# Replacements in a nanobody modelled against a nucleoid-associated protein

Target, a nucleoid-associated protein from Candidatus Peregrinibacteria (possibly one domain): MSKSTELNLFVFKGFFDTICRMGIGKMRDMYRLQRDAKRVKKQLKSVQVEAEGKYVRVTTNAEQEVLSIDVIHQSPSHEELCNDIVDCINRCMKKAQAYAADKMKDVMGELGLGGQ

Starting nanobody: QVQLQESGGGLVQPGGSLRLSCAASGFTVSTYAVGWFRQAPGKEREFVAASNQSRGITNYADSVKGRFTISTDNAKNTVYLQMNSLNSGDTAVYYCAADLRRPDPNPNPKRYDYWGQGTQVTVSS

Co-folded model of the target and the binder:
Amino acid sequence: MSKSTELNLFVFKGFFDTICRMGIGKMRDMYRLQRDAKRVKKQLKSVQVEAEGKYVRVTTNAEQEVLSIDVIHQSPSHEELCNDIVDCINRCMKKAQAYAADKMKDVMGELGLGGQ
Amino acid sequence: QVQLQESGGGLVQPGGSLRLSCAASGFTVSTYAVGWFRQAPGKEREFVAASNQSRGITNYADSVKGRFTISTDNAKNTVYLQMNSLNSGDTAVYYCAADLRRPDPNPNPKRYDYWGQGTQVTVSS
Repeated sequence: MSKSTELNLFVFKGFFDTICRMGIGKMRDMYRLQRDAKRVKKQLKSVQVEAEGKYVRVTTNAEQEVLSIDVIHQSPSHEELCNDIVDCINRCMKKAQAYAADKMKDVMGELGLGGQ
Repeated sequence: QVQLQESGGGLVQPGGSLRLSCAASGFTVSTYAVGWFRQAPGKEREFVAASNQSRGITNYADSVKGRFTISTDNAKNTVYLQMNSLNSGDTAVYYCAADLRRPDPNPNPKRYDYWGQGTQVTVSS
């Protein structure tokens, strides 16, 4: 599992642990948390993350699923093309992780859980 | 001072194409969430598309995915909305909006503090 994927999992785990420690014992509070979690997951799947290299453009979503790889310029070799693809994928993963972290921060702010 | 000015609206036949422009001043469009909303008569303002170019993030409403494309010309500090395969459901006033506080191109119109005056798009046979 890549370093970027491990960071994304850490952010989500920390969010869940925080909510549990704040004593969500009421059914109403559980419904609100479930609703907000579903909203965040939908938003992460719905956005497009792009990175452009010398020869390719890679598009992912914020759940780090690769959606497309487009050749935008002809490369001089398969090796340079593949190296460019790897670079663009890794850049997309970093952008997706940053977006997910910002999104969790926003949601925690809306719930009154931000500030830590 | 922040200003947003839309242009490029008009009358178009079903299946046609139109490109809207949002010229911005007072901030750099590539570094913030900038997007498009629309409002048909008697309806609530609806998210269309938004992007943050520096973050490489773009968000489209499901109803426009595959038909509309948001893009940016940094030299002109202008955001575009290319609209293809237009239908009568796309008839609305289109607004450009910017959120200078949070980087995500969010579909919630309450996130956006700066709005243009709007440009009318009418799709009719």

The site comprised a target strand (Gln48 to Glu50), the residues just before it, and a helical face from Lys95 to Asp106. The binder's CDR2 paired with the strand, while CDR3 approached the helix. All structures and binding effects were a model's predictions, presumably reasonable but never measured. Numbering is sequential along each chain, and residues are the binder's unless assigned to the target. Each mutant was made from and compared with the template, the best design to that point.

1. Thr58 to Tyr altered a CDR2 residue whose backbone hydrogen-bonded to that of target Gln48. The calculation favored this mutant, which became the template. Tyr58 kept the bond and rested against target Glu50, so the larger side chain probably helped by covering more of the strand.

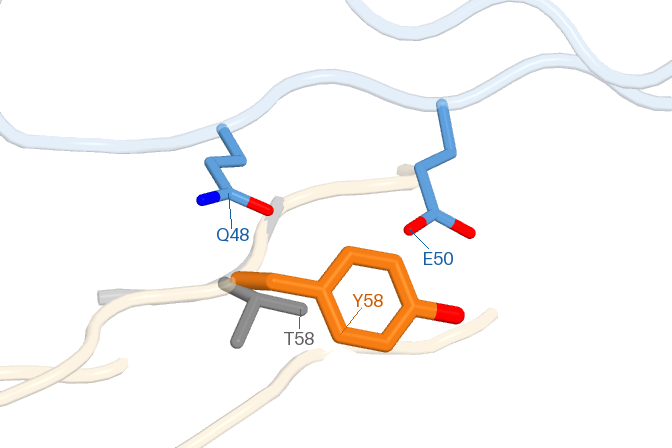
Thr58 to Tyr beside target Gln48 and Glu50, with the old side chain gray, the new one orange and target residues blue. The close-ups each come from a single predicted structure, whose polar contacts are dashed; some don't hold up in repeat predictions, and the text doesn't count them.

2. Arg55 to Lys, Tyr58 to Leu and Asp104 to Tyr were combined. Arg55 had formed a salt bridge with target Asp102, Tyr58 had covered target Glu50, and CDR3's Asp104 had paired with target Lys103. Predicted affinity rose, and all three were carried forward. Lys55 only grazed target Lys95, Leu58 lay against target Gln48 and Glu50, and Tyr104 against target Tyr99 and Asp102. Burying a ring on the helix and removing an acid near target Asp106 may have outweighed the lost salt bridges, though no replacement was isolated.

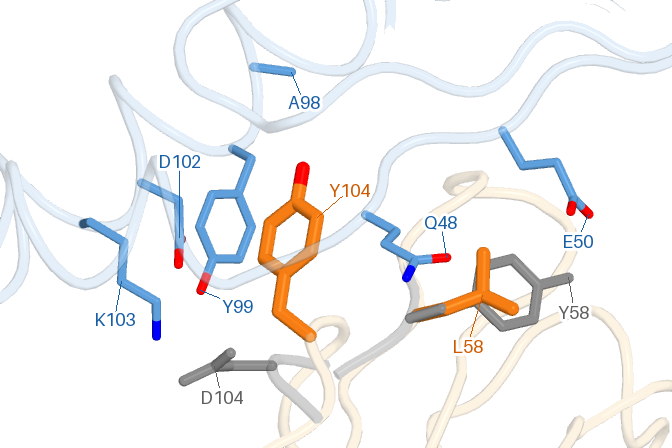
Tyr58 to Leu and Asp104 to Tyr, with target Gln48, Glu50, Tyr99, Asp102 and Lys103.

3. Lys55 to Asp, Leu58 to Asn and Tyr104 to Ile changed the residues near target Lys95, on the strand and on the helix, respectively. The mutant was far less likely to bind, by the model, and could not be placed reliably. Shrinking side chains on both strand and helix may have removed too much contact.

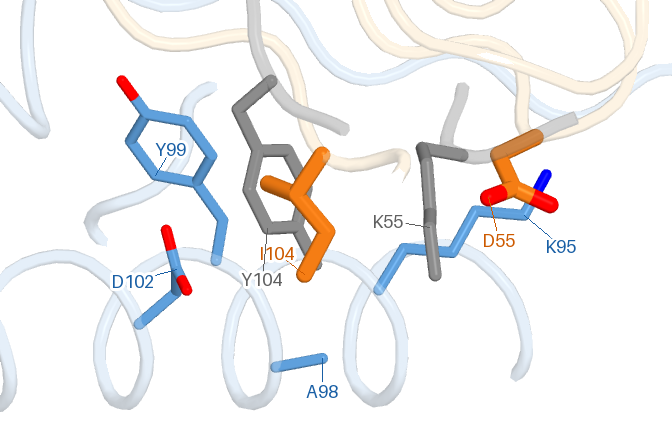
Tyr104 to Ile and Lys55 to Asp, with target Lys95, Ala98, Tyr99 and Asp102.

4. Gly56 to Lys, Ile57 to Phe and Asn59 to Ile all fell in CDR2. Gly56 had paired with the backbone of target Glu50, Ile57 had touched target Val49 and Tyr99, and Asn59 target Val47. Predicted affinity was lower. The new side chains reached target Glu50, Lys95 and Ser46, respectively, but Leu58, Tyr60 and Lys65 lost contacts on or beside the strand. The added bulk may have shifted the loop.

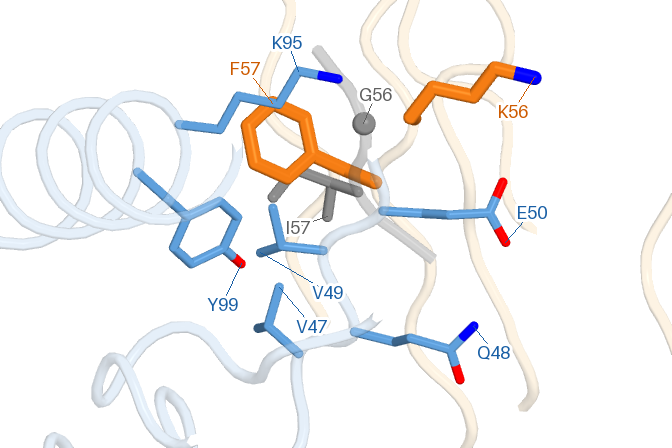
Ile57 to Phe and Gly56 to Lys, with target Val49, Glu50, Lys95 and Tyr99.

5. Leu58 to Thr and Tyr104 to Asp restored starting residues at the strand and helix contacts, alongside Pro105 to Val, where proline had no stable contact. The calculation strongly disfavored the mutant and gave no dependable complex. Lost packing, or a looser CDR3 without its proline, could have been responsible.

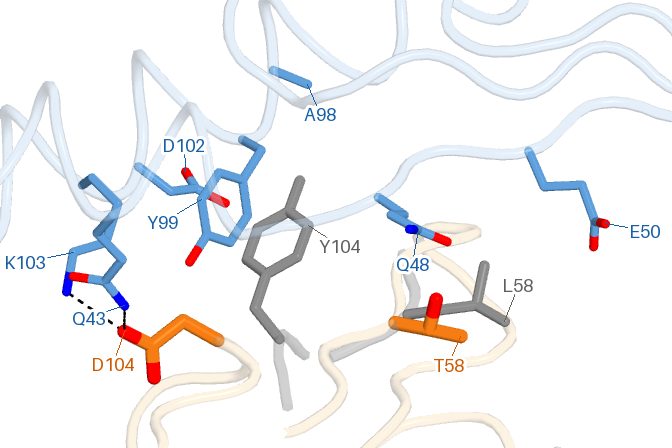
Tyr104 to Asp and Leu58 to Thr, with target Gln48, Glu50, Tyr99 and Asp102.

6. Gly56 to Tyr and Leu58 to His replaced the residues backbone-paired with target Glu50 and Gln48. Predicted affinity fell. Both pairings survived and Tyr56 leaned on target Glu50, but His58 lacked leucine's side-chain packing, and framework Tyr60 and Lys65 lost their contacts. Poorer cover from position 58 was a plausible cause.

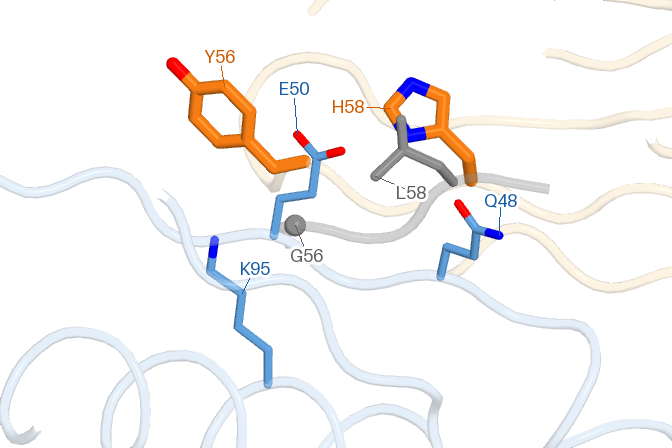
Gly56 to Tyr and Leu58 to His, with target Gln48, Glu50 and Lys95.

7. Ser54 to Asn and Gly56 to Lys altered a residue brushing target Lys95 and the backbone partner of target Glu50. Predicted affinity was essentially unchanged, and the template was retained. Asn54 made no lasting contact, while Lys56 took over packing on target Glu50 from Leu58. Position 56 could evidently accommodate a side chain, with no net gain here.

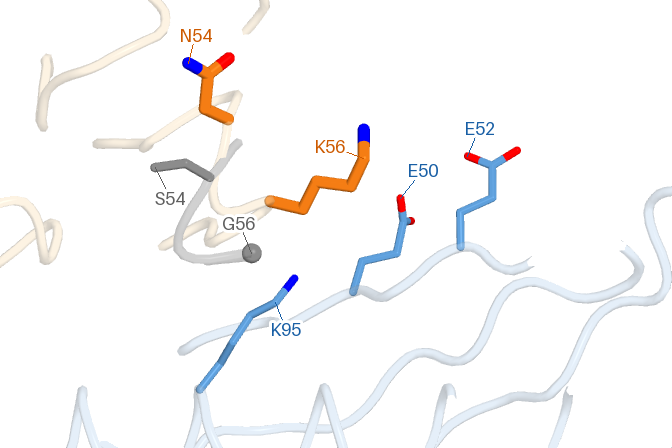
Gly56 to Lys and Ser54 to Asn, with target Glu50, Glu52 and Lys95.

8. Asn59 to Ser and Tyr104 to Leu changed the contacts with target Val47 and with target Tyr99 and Asp102. Predicted affinity was much lower. Ser59 lost touch with the target, and Ile57 left target Val49. Leu104 kept tyrosine's partners and added target Lys103, so either CDR2 had loosened or leucine was a poor substitute for a flat ring.

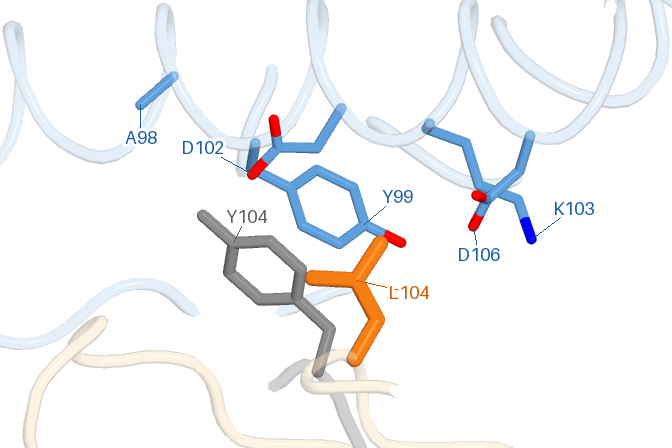
Tyr104 to Leu, with target Ala98, Tyr99, Asp102 and Lys103.

9. Ser54 to Asp and Tyr104 to Lys introduced charges at a marginal contact with target Lys95 and at the ring on the helix. Predicted affinity fell steeply, and no binding arrangement was trustworthy. Lysine may have packed poorly or been repelled by target Lys103.

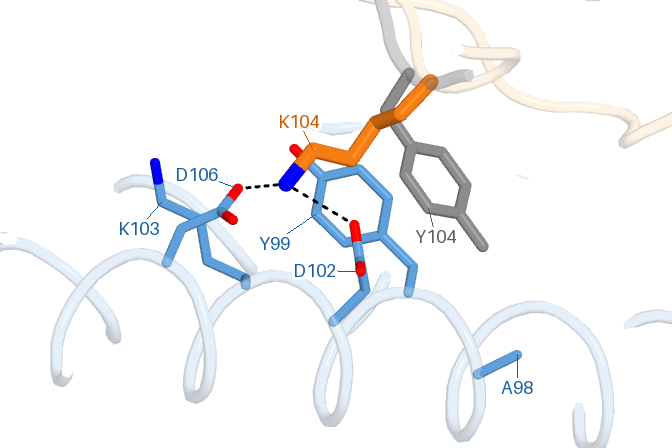
Tyr104 to Lys, with target Tyr99, Asp102, Lys103 and Asp106.

10. Gly56 to Ala and Tyr104 to Glu affected the partner of target Glu50 and the residue lying on target Tyr99 and Asp102. The model judged binding far less likely and left the complex uncertain. Because position 56 had accepted lysine, the likelier cause was exchanging the ring for an acid near target Asp102 and Asp106.

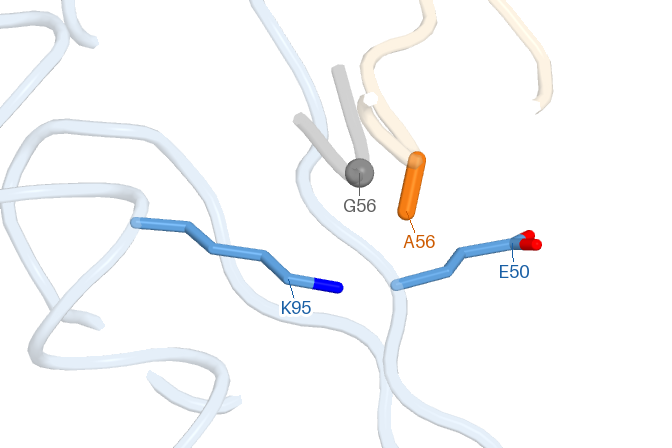
Gly56 to Ala, with target Glu50 and Lys95.

11. Ile57 to Glu and Tyr104 to Asn replaced side chains that both touched target Tyr99, with Ile57 also meeting target Val49. The mutant was heavily disfavored by the calculation, with no reliable placement. Polar groups presumably suited this hydrophobic patch badly.

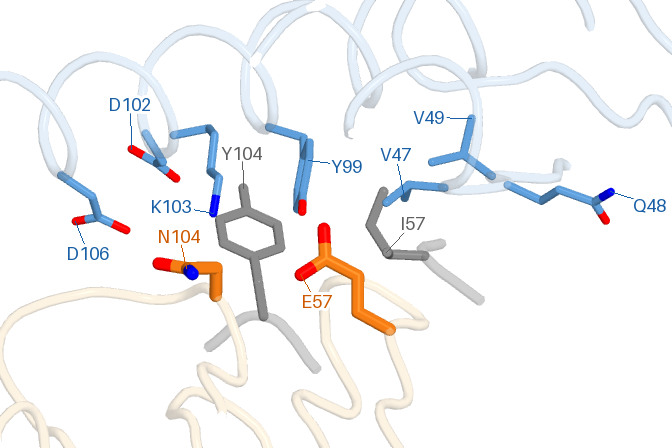
Ile57 to Glu and Tyr104 to Asn, with target Val49, Tyr99 and Asp102.

12. Lys55 to His and Leu58 to His changed the slight contact with target Lys95 and the packing on target Gln48 and Glu50. Predicted affinity was lower. A backbone hydrogen bond joined His55 and target Lys95, and Arg102 gained a salt bridge with target Asp102. His58 again kept only its backbone pairing, which may have outweighed these gains.

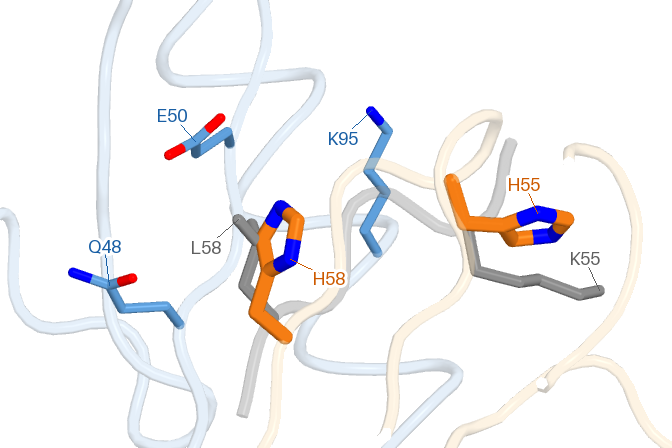
Leu58 to His and Lys55 to His, with target Gln48, Glu50 and Lys95.

13. Leu58 to Tyr alone altered the side chain covering target Gln48 and Glu50. The calculation showed no clear preference, so the template stayed. Tyr58 packed only on target Glu50; hydrogen bonds to the helix appeared elsewhere, while Ile57 and Tyr60 lost strand contacts. Leucine and tyrosine seemed about equally suitable.

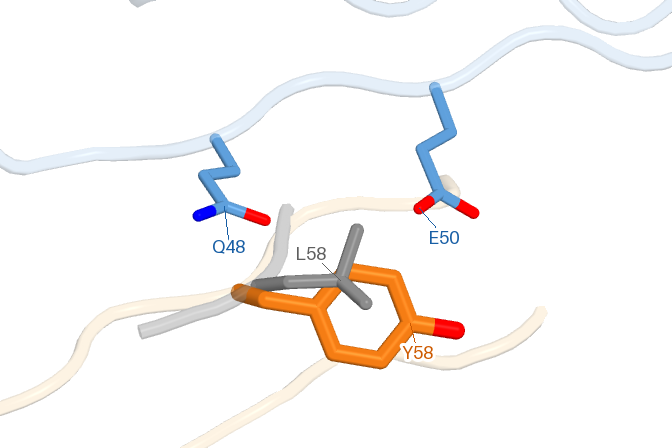
Leu58 to Tyr, with target Gln48 and Glu50.

14. Lys55 to Leu, at the weak contact with target Lys95, accompanied Leu58 to Tyr on the strand. The mutant was more likely to bind, by the model, and became the template. Leu55 had a backbone hydrogen bond with target Lys95, Tyr58 covered target Glu50, and Arg102 formed a salt bridge with target Asp102. Since Tyr58 alone had been neutral, the gain pointed to Leu55. Mutant 13 had the same backbone bond, so removing a positive charge near target Lys95 was a likelier explanation.

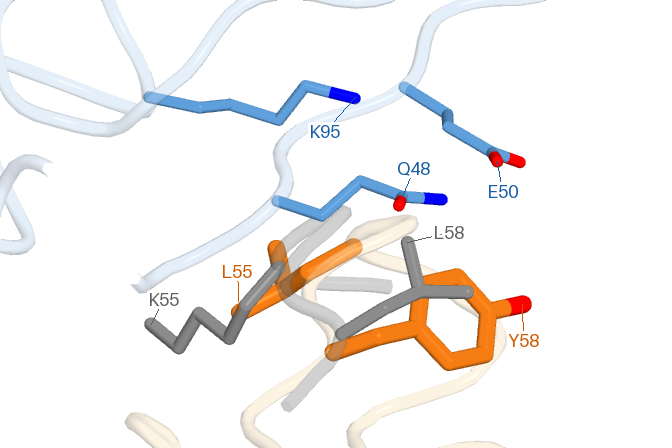
Leu58 to Tyr and Lys55 to Leu, with target Gln48, Glu50 and Lys95.

15. Tyr58 to Lys, Asn59 to Asp and Tyr104 to Phe were combined. Tyr58 had covered target Glu50, Asn59 had hydrogen-bonded to target Tyr99, and Tyr104 had rested on target Ala98, Tyr99 and Asp102. Predicted affinity fell. Phe104 preserved the helix contacts, whereas Lys58 lost the packing and Asp59 the hydrogen bond, suggesting that the cost lay in CDR2.

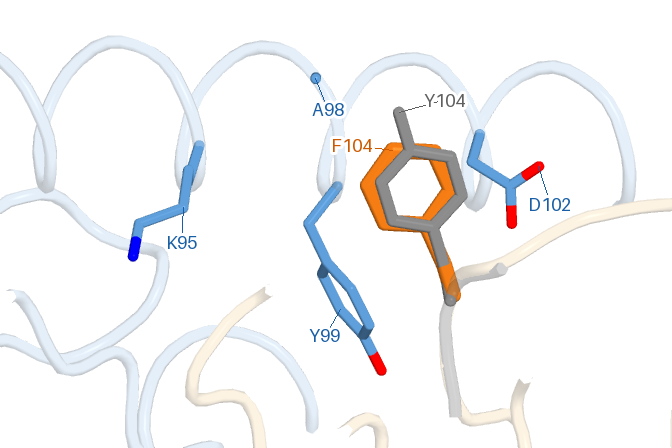
Tyr104 to Phe, with target Ala98, Tyr99 and Asp102.

16. Leu55 to Ile, Tyr58 to Phe and Pro107 to Asn changed the partners of target Lys95 and Glu50 and a CDR3 proline skimming target Tyr99 and Lys103. Predicted affinity held about level, and the template was kept. Ile55 and Phe58 reproduced the earlier contacts, suggesting that the hydroxyl of Tyr58 was dispensable. Asn107 hydrogen-bonded to target Lys103, but Arg102 came near the like-charged target Lys105.

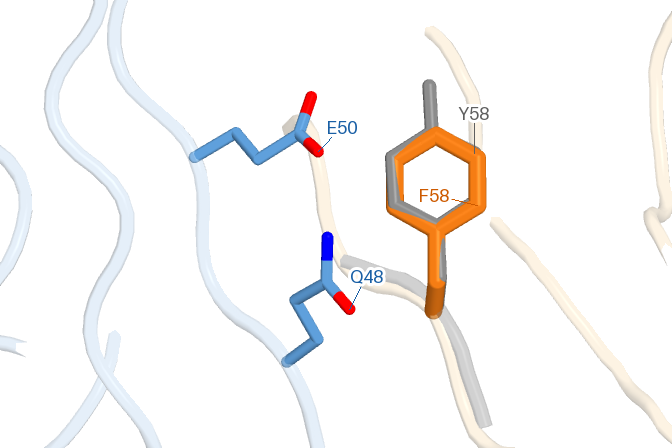
Tyr58 to Phe, with target Gln48 and Glu50.

The best design overall was mutant 14, carrying Arg55 to Leu, Thr58 to Tyr and Asp104 to Tyr. Its interface was confidently modelled, and its predicted affinity was far higher than at the start.

Final nanobody: QVQLQESGGGLVQPGGSLRLSCAASGFTVSTYAVGWFRQAPGKEREFVAASNQSLGIYNYADSVKGRFTISTDNAKNTVYLQMNSLNSGDTAVYYCAADLRRPYPNPNPKRYDYWGQGTQVTVSS

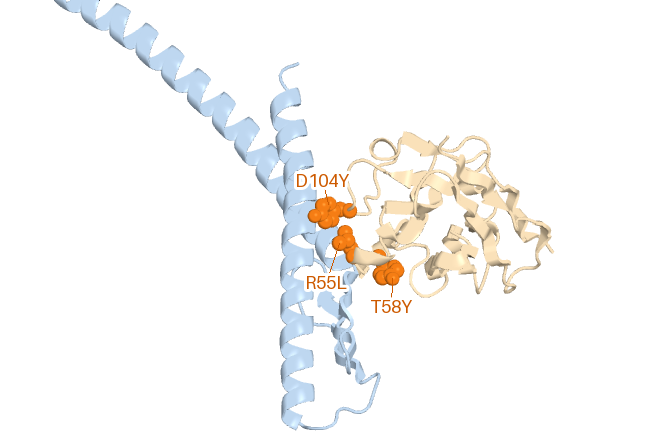
The final complex, with the target pale blue, the binder pale orange and side chains differing from the start as orange spheres.

The predictions favored a binder that paired the backbone of positions 56 and 58 with target Glu50 and Gln48, with an aromatic residue or leucine at 58 covering the strand. They favored leucine, or apparently isoleucine, at 55, and retained Ile57 on target Val49 and Tyr99 and Asn59 hydrogen-bonded to target Tyr99. On the helix they favored tyrosine at 104, possibly phenylalanine, with Arg102 and Arg111 pairing with target Asp102 and Asp106. Mutants with a non-aromatic residue at 104, histidine or lysine at 58, or an acid at 57 were disfavored, although each also carried other replacements.